Tuning a nanobody against the helicase Q9FT69

A leucine on a target loop, met by all three of the nanobody's binding loops (CDRs), is the landmark of this site. The target is a segment of a RecQ-like helicase, UniProt Q9FT69.

Target sequence: LSTWVAHKDCLVLAATGSGKSLCFQIPALLTGKVVVVISPLISLMHDQCLKLSRHKVSACFLGSGQLDNCIEEKAMQGMYQIIYVCPETVVRLIKPLQKLAKTHGIALFAIDEAHCVSKWGHDFRPHYRKLSVLRENFCASNLEFLEYDVPIMALTATATVNVQEDILESLHLSKET

Starting nanobody: QLQLVETGGGLVKPGGSLRLSCVVSGFTFSHYAMAWVRQAPGKELEWVSGISPSGGRIYYKDSVKGRFTISTDNAKNTLYLQMSSLKPEDTAVYYCARYSRDWTYTMFDYWGQGTQVTVSS

Nothing here is measured: all structures and binding effects are computational predictions. Residues are numbered sequentially along each chain, without an antibody numbering scheme.

The leucine is target L67. Nearby, a target helix carrying H46, D47, L50 and S53 faces the binder's framework and CDR3. Every swap is in the binder, and each mutant is built on and compared with the template, the best design so far.

Mutant 1. What does Y105K do in CDR3, where the tyrosine only grazes target S53? Prediction: It strengthens binding by the score, and this mutant becomes the template. Lysine grazes S53 too, but binder T104 now rests against target M79 and Y80, while binder R57, Y59 and W103 give up some contacts with the L67 loop. The benefit may come from CDR3 settling differently.

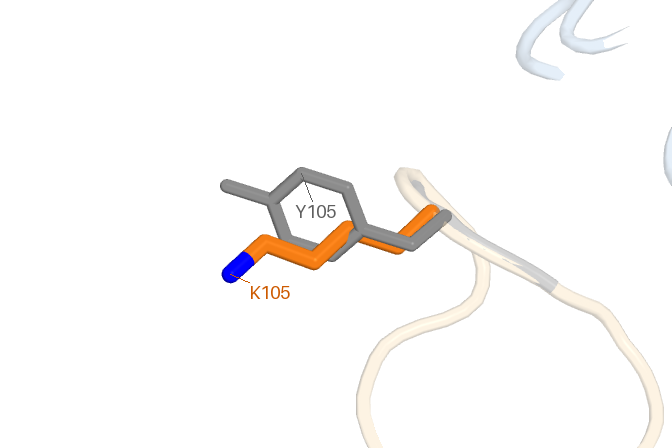
Y105K, with the old side chain gray and the new one orange; target residues, blue in close-ups, are too distant to be drawn here. Only one of the repeated predictions is pictured each time, with dashes for its possible hydrogen bonds; the text goes by what most predictions agree on, which may be fewer bonds.

Mutant 2. Binder S54 has no stable partner, R101 brushes target D68 and K74, and K105 brushes target S53. How does S54G+R101K+K105R fare? Prediction: Computed affinity is about the same, and the template stays. The contacts are unchanged, as seems reasonable for swaps that preserve charge at the edge of the interface.

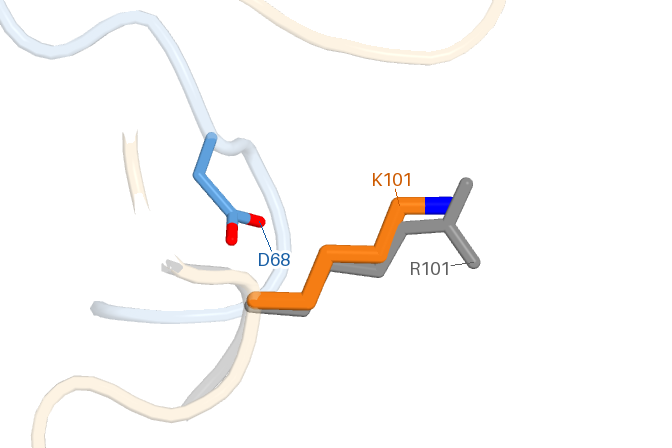
R101K beside target D68.

Mutant 3. What about R101K+K105R+F108Y, which joins the two peripheral CDR3 swaps to one at a phenylalanine lying against target L50? Prediction: The mutant is slightly inferior by the score and is dropped. Tyrosine still meets L50, and the other two positions keep their light contacts. The added hydroxyl may be less comfortable beside a hydrophobic leucine, though F108Y is not tested alone.

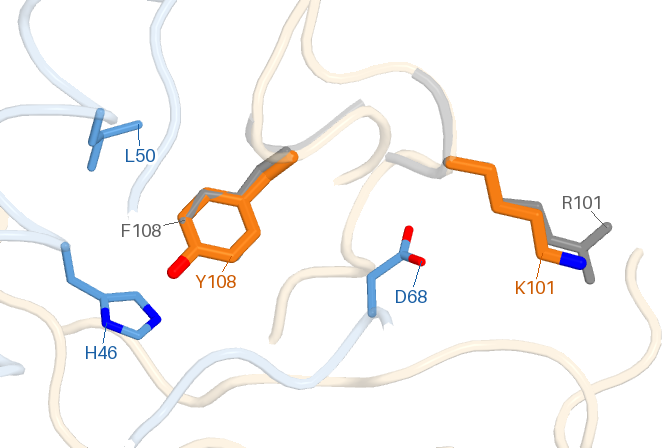
F108Y and R101K with target H46, L50 and D68.

Mutant 4. Binder F29, in CDR1, makes no lasting contact with the target. What comes of combining it with the same edge positions in F29Y+R101K+K105R? Prediction: Modelled binding is essentially unchanged, so the template stands. Y29 also finds no partner, and K101 brushes only target K74. Binder R57 regains a hydrogen bond to the backbone of target L67, without evident benefit.

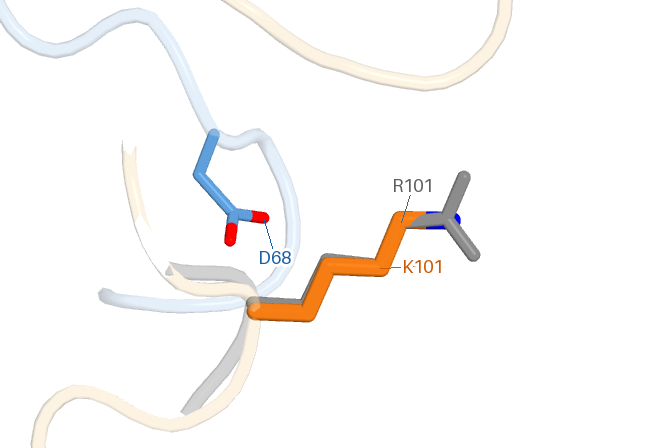
R101K shown with target D68.

Mutant 5. Binder A33, in CDR1, sits against target L67. How does A33N+R101K+K105R compare? Prediction: Computed affinity is higher, and all three swaps enter the template. N33 keeps the contact with L67 and adds a hydrogen bond to its backbone, while K101 makes a backbone hydrogen bond with target K74. Since R101K+K105R brings no gain in mutants 2 to 4, A33N is the likeliest contributor. Its short amide may suit a loop that offers polar backbone beside a hydrophobic side chain.

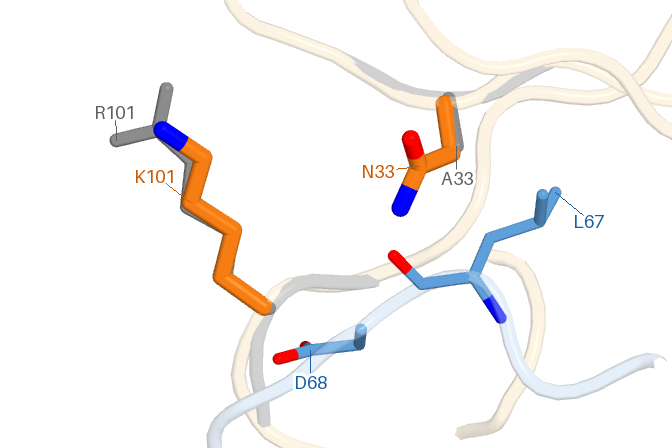
A33N and R101K with target L67 and D68.

Mutant 6. With binder N33 bonded to target L67 and R105 just reaching target S53, what does N33A+R105N do? Prediction: The pair is expected to weaken binding and is set aside. Alanine still touches L67 but loses the hydrogen bond, while N105 remains marginal. This fits a useful role for N33, although removing the positive charge at 105 could also matter.

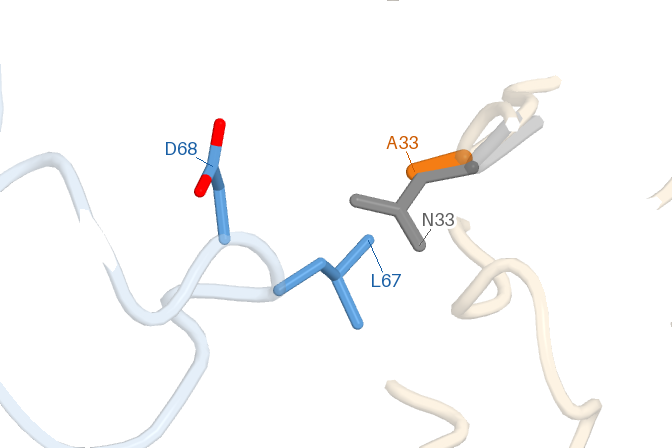
N33A beside target L67 and D68.

Mutant 7. What follows from S30D+N33K, replacing a serine with no regular partner and the asparagine bonded to target L67? Prediction: Computed affinity is far lower, and the template is kept. K33 lies against target L67 and D68 without the backbone hydrogen bond, and D30 makes no lasting contact. Lysine may be too long for this spot, even with an acidic neighbor, but the effect of S30D cannot be separated.

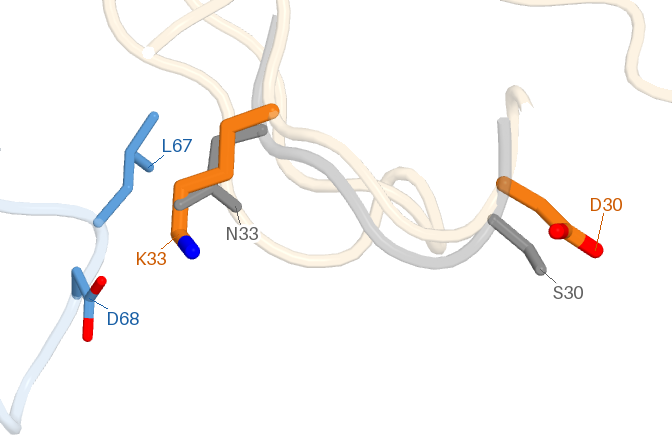
N33K and S30D with target L67 and D68.

Mutant 8. In CDR3, Y99 hydrogen-bonds to target H46 and touches both H46 and L67, while W103 spreads across target C60, F61, Q66, I71 and Y80. What does Y99L+W103Q do? Prediction: The mutant is far inferior by the score and is discarded. Its placement on the target is too uncertain for new contacts to be read. Losing two aromatic rings probably removes much of the surface that seats CDR3, though neither swap can be blamed individually.

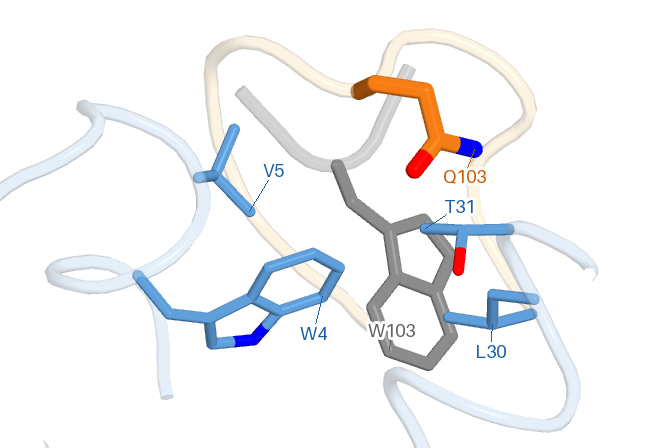
W103Q, with the old binder overlaid on the new pose, near target W4, V5, L30 and T31.

Mutant 9. Binder H31 has no stable contact, and G50, in CDR2, skims target L67. How does H31S+G50S fare? Prediction: It is expected to strengthen binding, and both swaps are carried forward. S31 stays free, while S50 lightly meets target H46 and L67. Binder E44 gains contact with target K51, and binder F108 with target H46. Meanwhile binder N33 and W47 lose their hydrogen bonds to L67 and H46, respectively, and binder K61 eases away from target S43. Serine may fill a small gap at 50, but these mixed changes give no clear explanation.

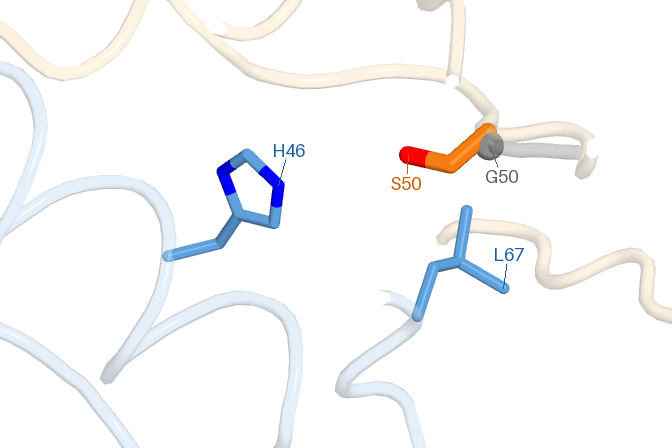
G50S with target H46 and L67.

Mutant 10. What happens with S31R+K65Q+R105K, at three positions that now lack steady contact with the target? Prediction: The mutant is about level by the score and is not adopted. None of the new side chains engages the target, which suggests tolerant positions. Binder Y59 adds a hydrogen bond to the backbone of target S64, to little effect.

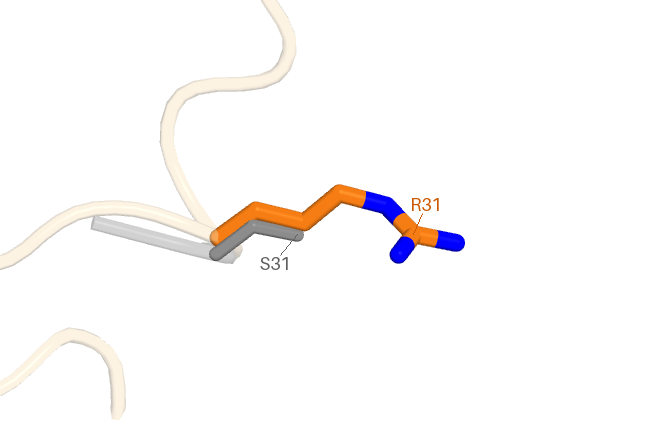
S31R, with no target residue near enough to draw.

Mutant 11. Binder S50 just reaches target H46 and L67. What does the extra methyl group of S50T do? Prediction: Computed affinity is slightly lower, so serine stays. Threonine sits more fully against L67, but binder R57 loses its hydrogen bond to that residue's backbone, and binder E44 leaves target K51. The branched side chain may nudge the loop away from a better position.

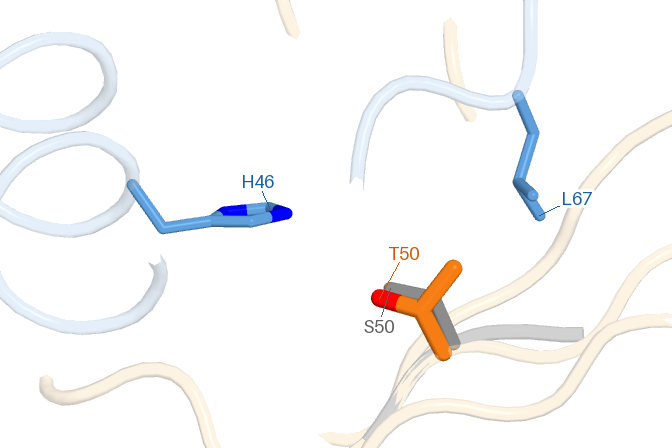
S50T with target H46 and L67.

Mutant 12. How does S50N+K61R compare, changing that same serine and a framework lysine that grazes target S43? Prediction: Modelled binding is about the same, and the template holds. N50 touches target L67 and hydrogen-bonds to the backbone of target G65. R61 rests on S43 and forms a salt bridge with target D47. The added contacts do not explain the flat result; one swap may offset the other.

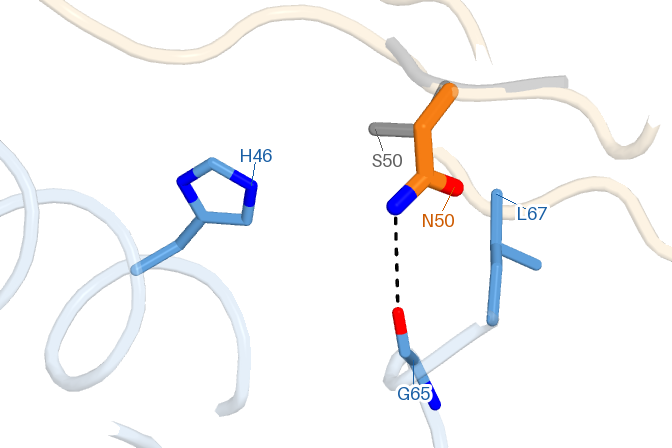
S50N with target H46, G65 and L67.

Mutant 13. Binder S54 has no regular partner, and K61 only skims target S43. What does S54K+K61R bring? Prediction: The mutant is slightly superior by the score and becomes the template. K54 stays free, while R61 again meets S43 and pairs with target D47, making it the more plausible contributor. The gain may be limited because binder E46 now lies near the similarly charged D47, and binder E44 loses contact with target K51.

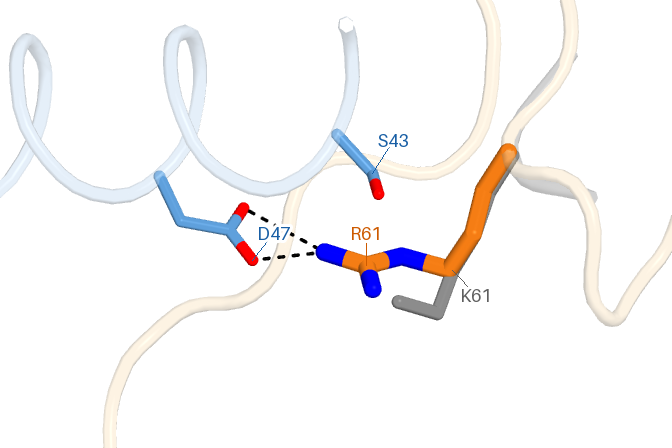
K61R with target S43 and D47.

Mutant 14. What is the effect of S52F in CDR2, where serine lightly touches target L67? Prediction: It is expected to weaken binding and is not kept. The ring makes no more contact with L67 than serine does. Binder R57 loses its hydrogen bond to the backbone of target Q66, and binder W103 leaves target Y80. The bulk may disturb the fit enough to outweigh a new salt bridge from binder E44 to target K51 and a hydrogen bond from binder Y59 to the backbone of target S64.

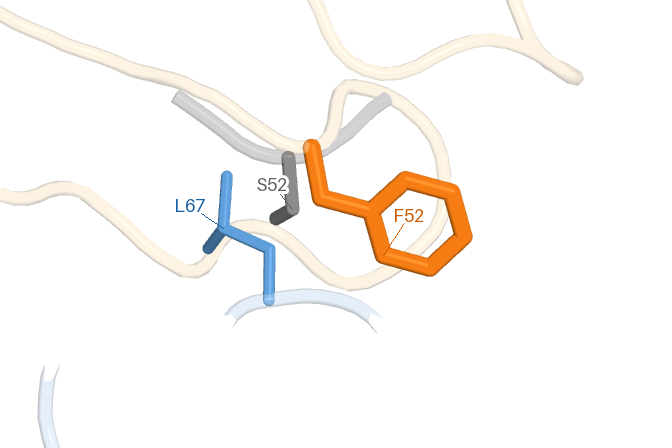
S52F beside target L67.

Mutant 15. Neither K54 nor R105 of the binder holds a lasting target contact. How does K54S+R105K fare? Prediction: Computed affinity hardly moves, and the template remains. Both new residues stay free, although binder W103 regains contact with target Q66. This suggests that K54 contributes little to mutant 13.

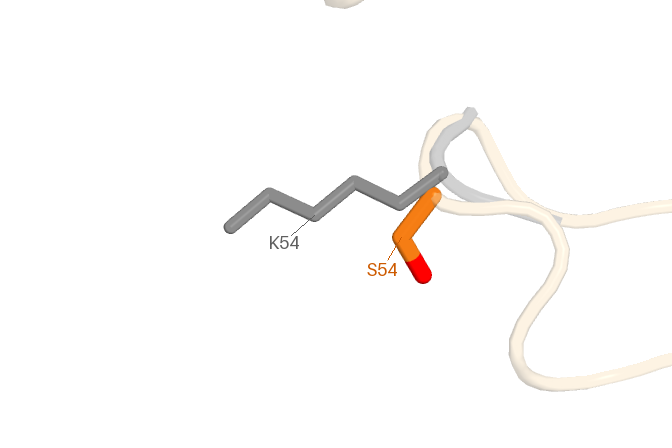
K54S, with no target residue within drawing distance.

Mutant 16. What does A35S+K54S+R61K do, changing two residues without stable partners and the arginine that meets target S43 and D47? Prediction: Modelled affinity is slightly lower, so the swaps are dropped. The serines make no lasting contacts, and K61 only brushes S43. The salt bridge disappears, as does the close approach of binder E46 to target D47. Losing the bridge is the likely cost, though A35S may play a part.

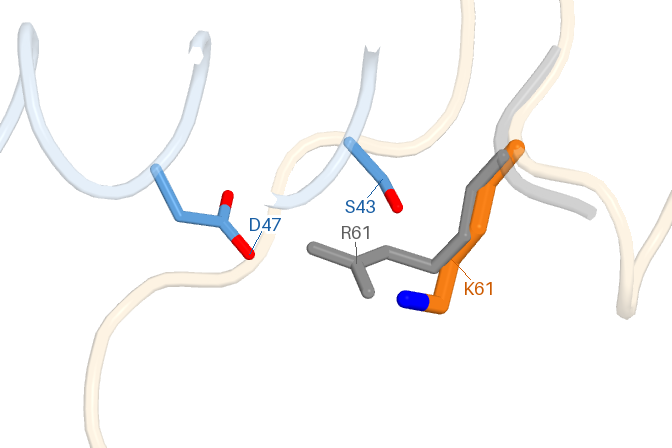
R61K with target S43 and D47.

Mutant 17. Binder N33 rests on target L67, K54 is free, and R61 bridges to target D47. What comes of N33Q+K54S+R61K? Prediction: The combination is expected to weaken binding greatly and is rejected. Q33 hydrogen-bonds to the L67 backbone and presses against target L67 and D68, while K61 touches target S43 without the bridge. Mutant 16 shares two of these swaps and slips only slightly, which points to N33Q. Like lysine, glutamine reaches D68, so excess length may cost more than a hydrogen bond repays.

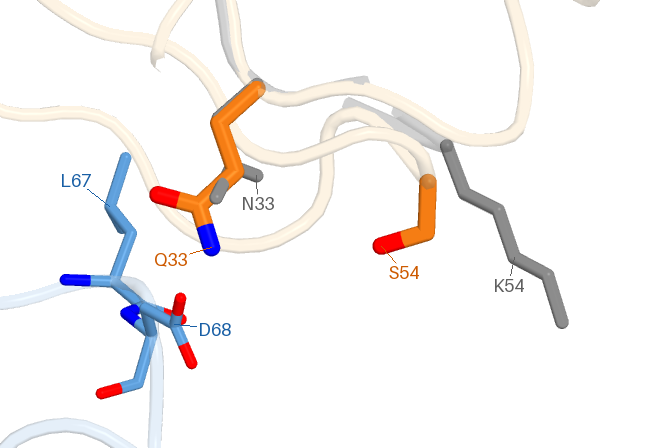
N33Q and K54S with target L67 and D68.

The best design overall is mutant 13, which differs from the start by H31S+A33N+G50S+S54K+K61R+R101K+Y105R. Its predicted affinity is far higher than that of the starting nanobody, and its interface is modelled with confidence.

Final sequence: QLQLVETGGGLVKPGGSLRLSCVVSGFTFSSYNMAWVRQAPGKELEWVSSISPKGGRIYYRDSVKGRFTISTDNAKNTLYLQMSSLKPEDTAVYYCARYSKDWTRTMFDYWGQGTQVTVSS

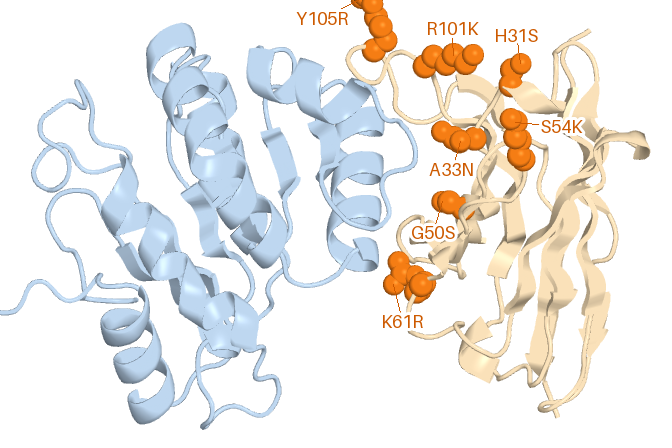
The final complex, with the target pale blue, the binder pale orange and the side chains that differ from the start as orange spheres.

What does this target want from a binder? Around target L67, the predictions favor a close fit without crowding. Binder N33, R57 and Y59 surround the leucine, with R57 hydrogen-bonding to the loop's backbone. Short polar side chains appear to suit this region: asparagine at binder position 33 and serine at 50 and 52.

Along the target helix, the favored designs keep large aromatic or hydrophobic side chains. Binder W47 and Y99 meet target H46, binder L45 and W111 meet target L50, and binder M107 and F108 touch both. Binder T106 hydrogen-bonds to target S53, and arginine at binder position 61 seems to add a little by pairing with target D47. On the neighboring patch, binder W103 covers target C60, F61, I71 and Y80, with binder T104 against target M79 and Y80.

Binder positions 31, 54 and 101 tolerate the alternatives tried, and 105 does about equally well with lysine or arginine. The predictions argue against long side chains at 33, a bulky ring at 52 and removing the aromatics at 99 and 103 together, and more mildly against threonine at 50 and perhaps tyrosine at 108.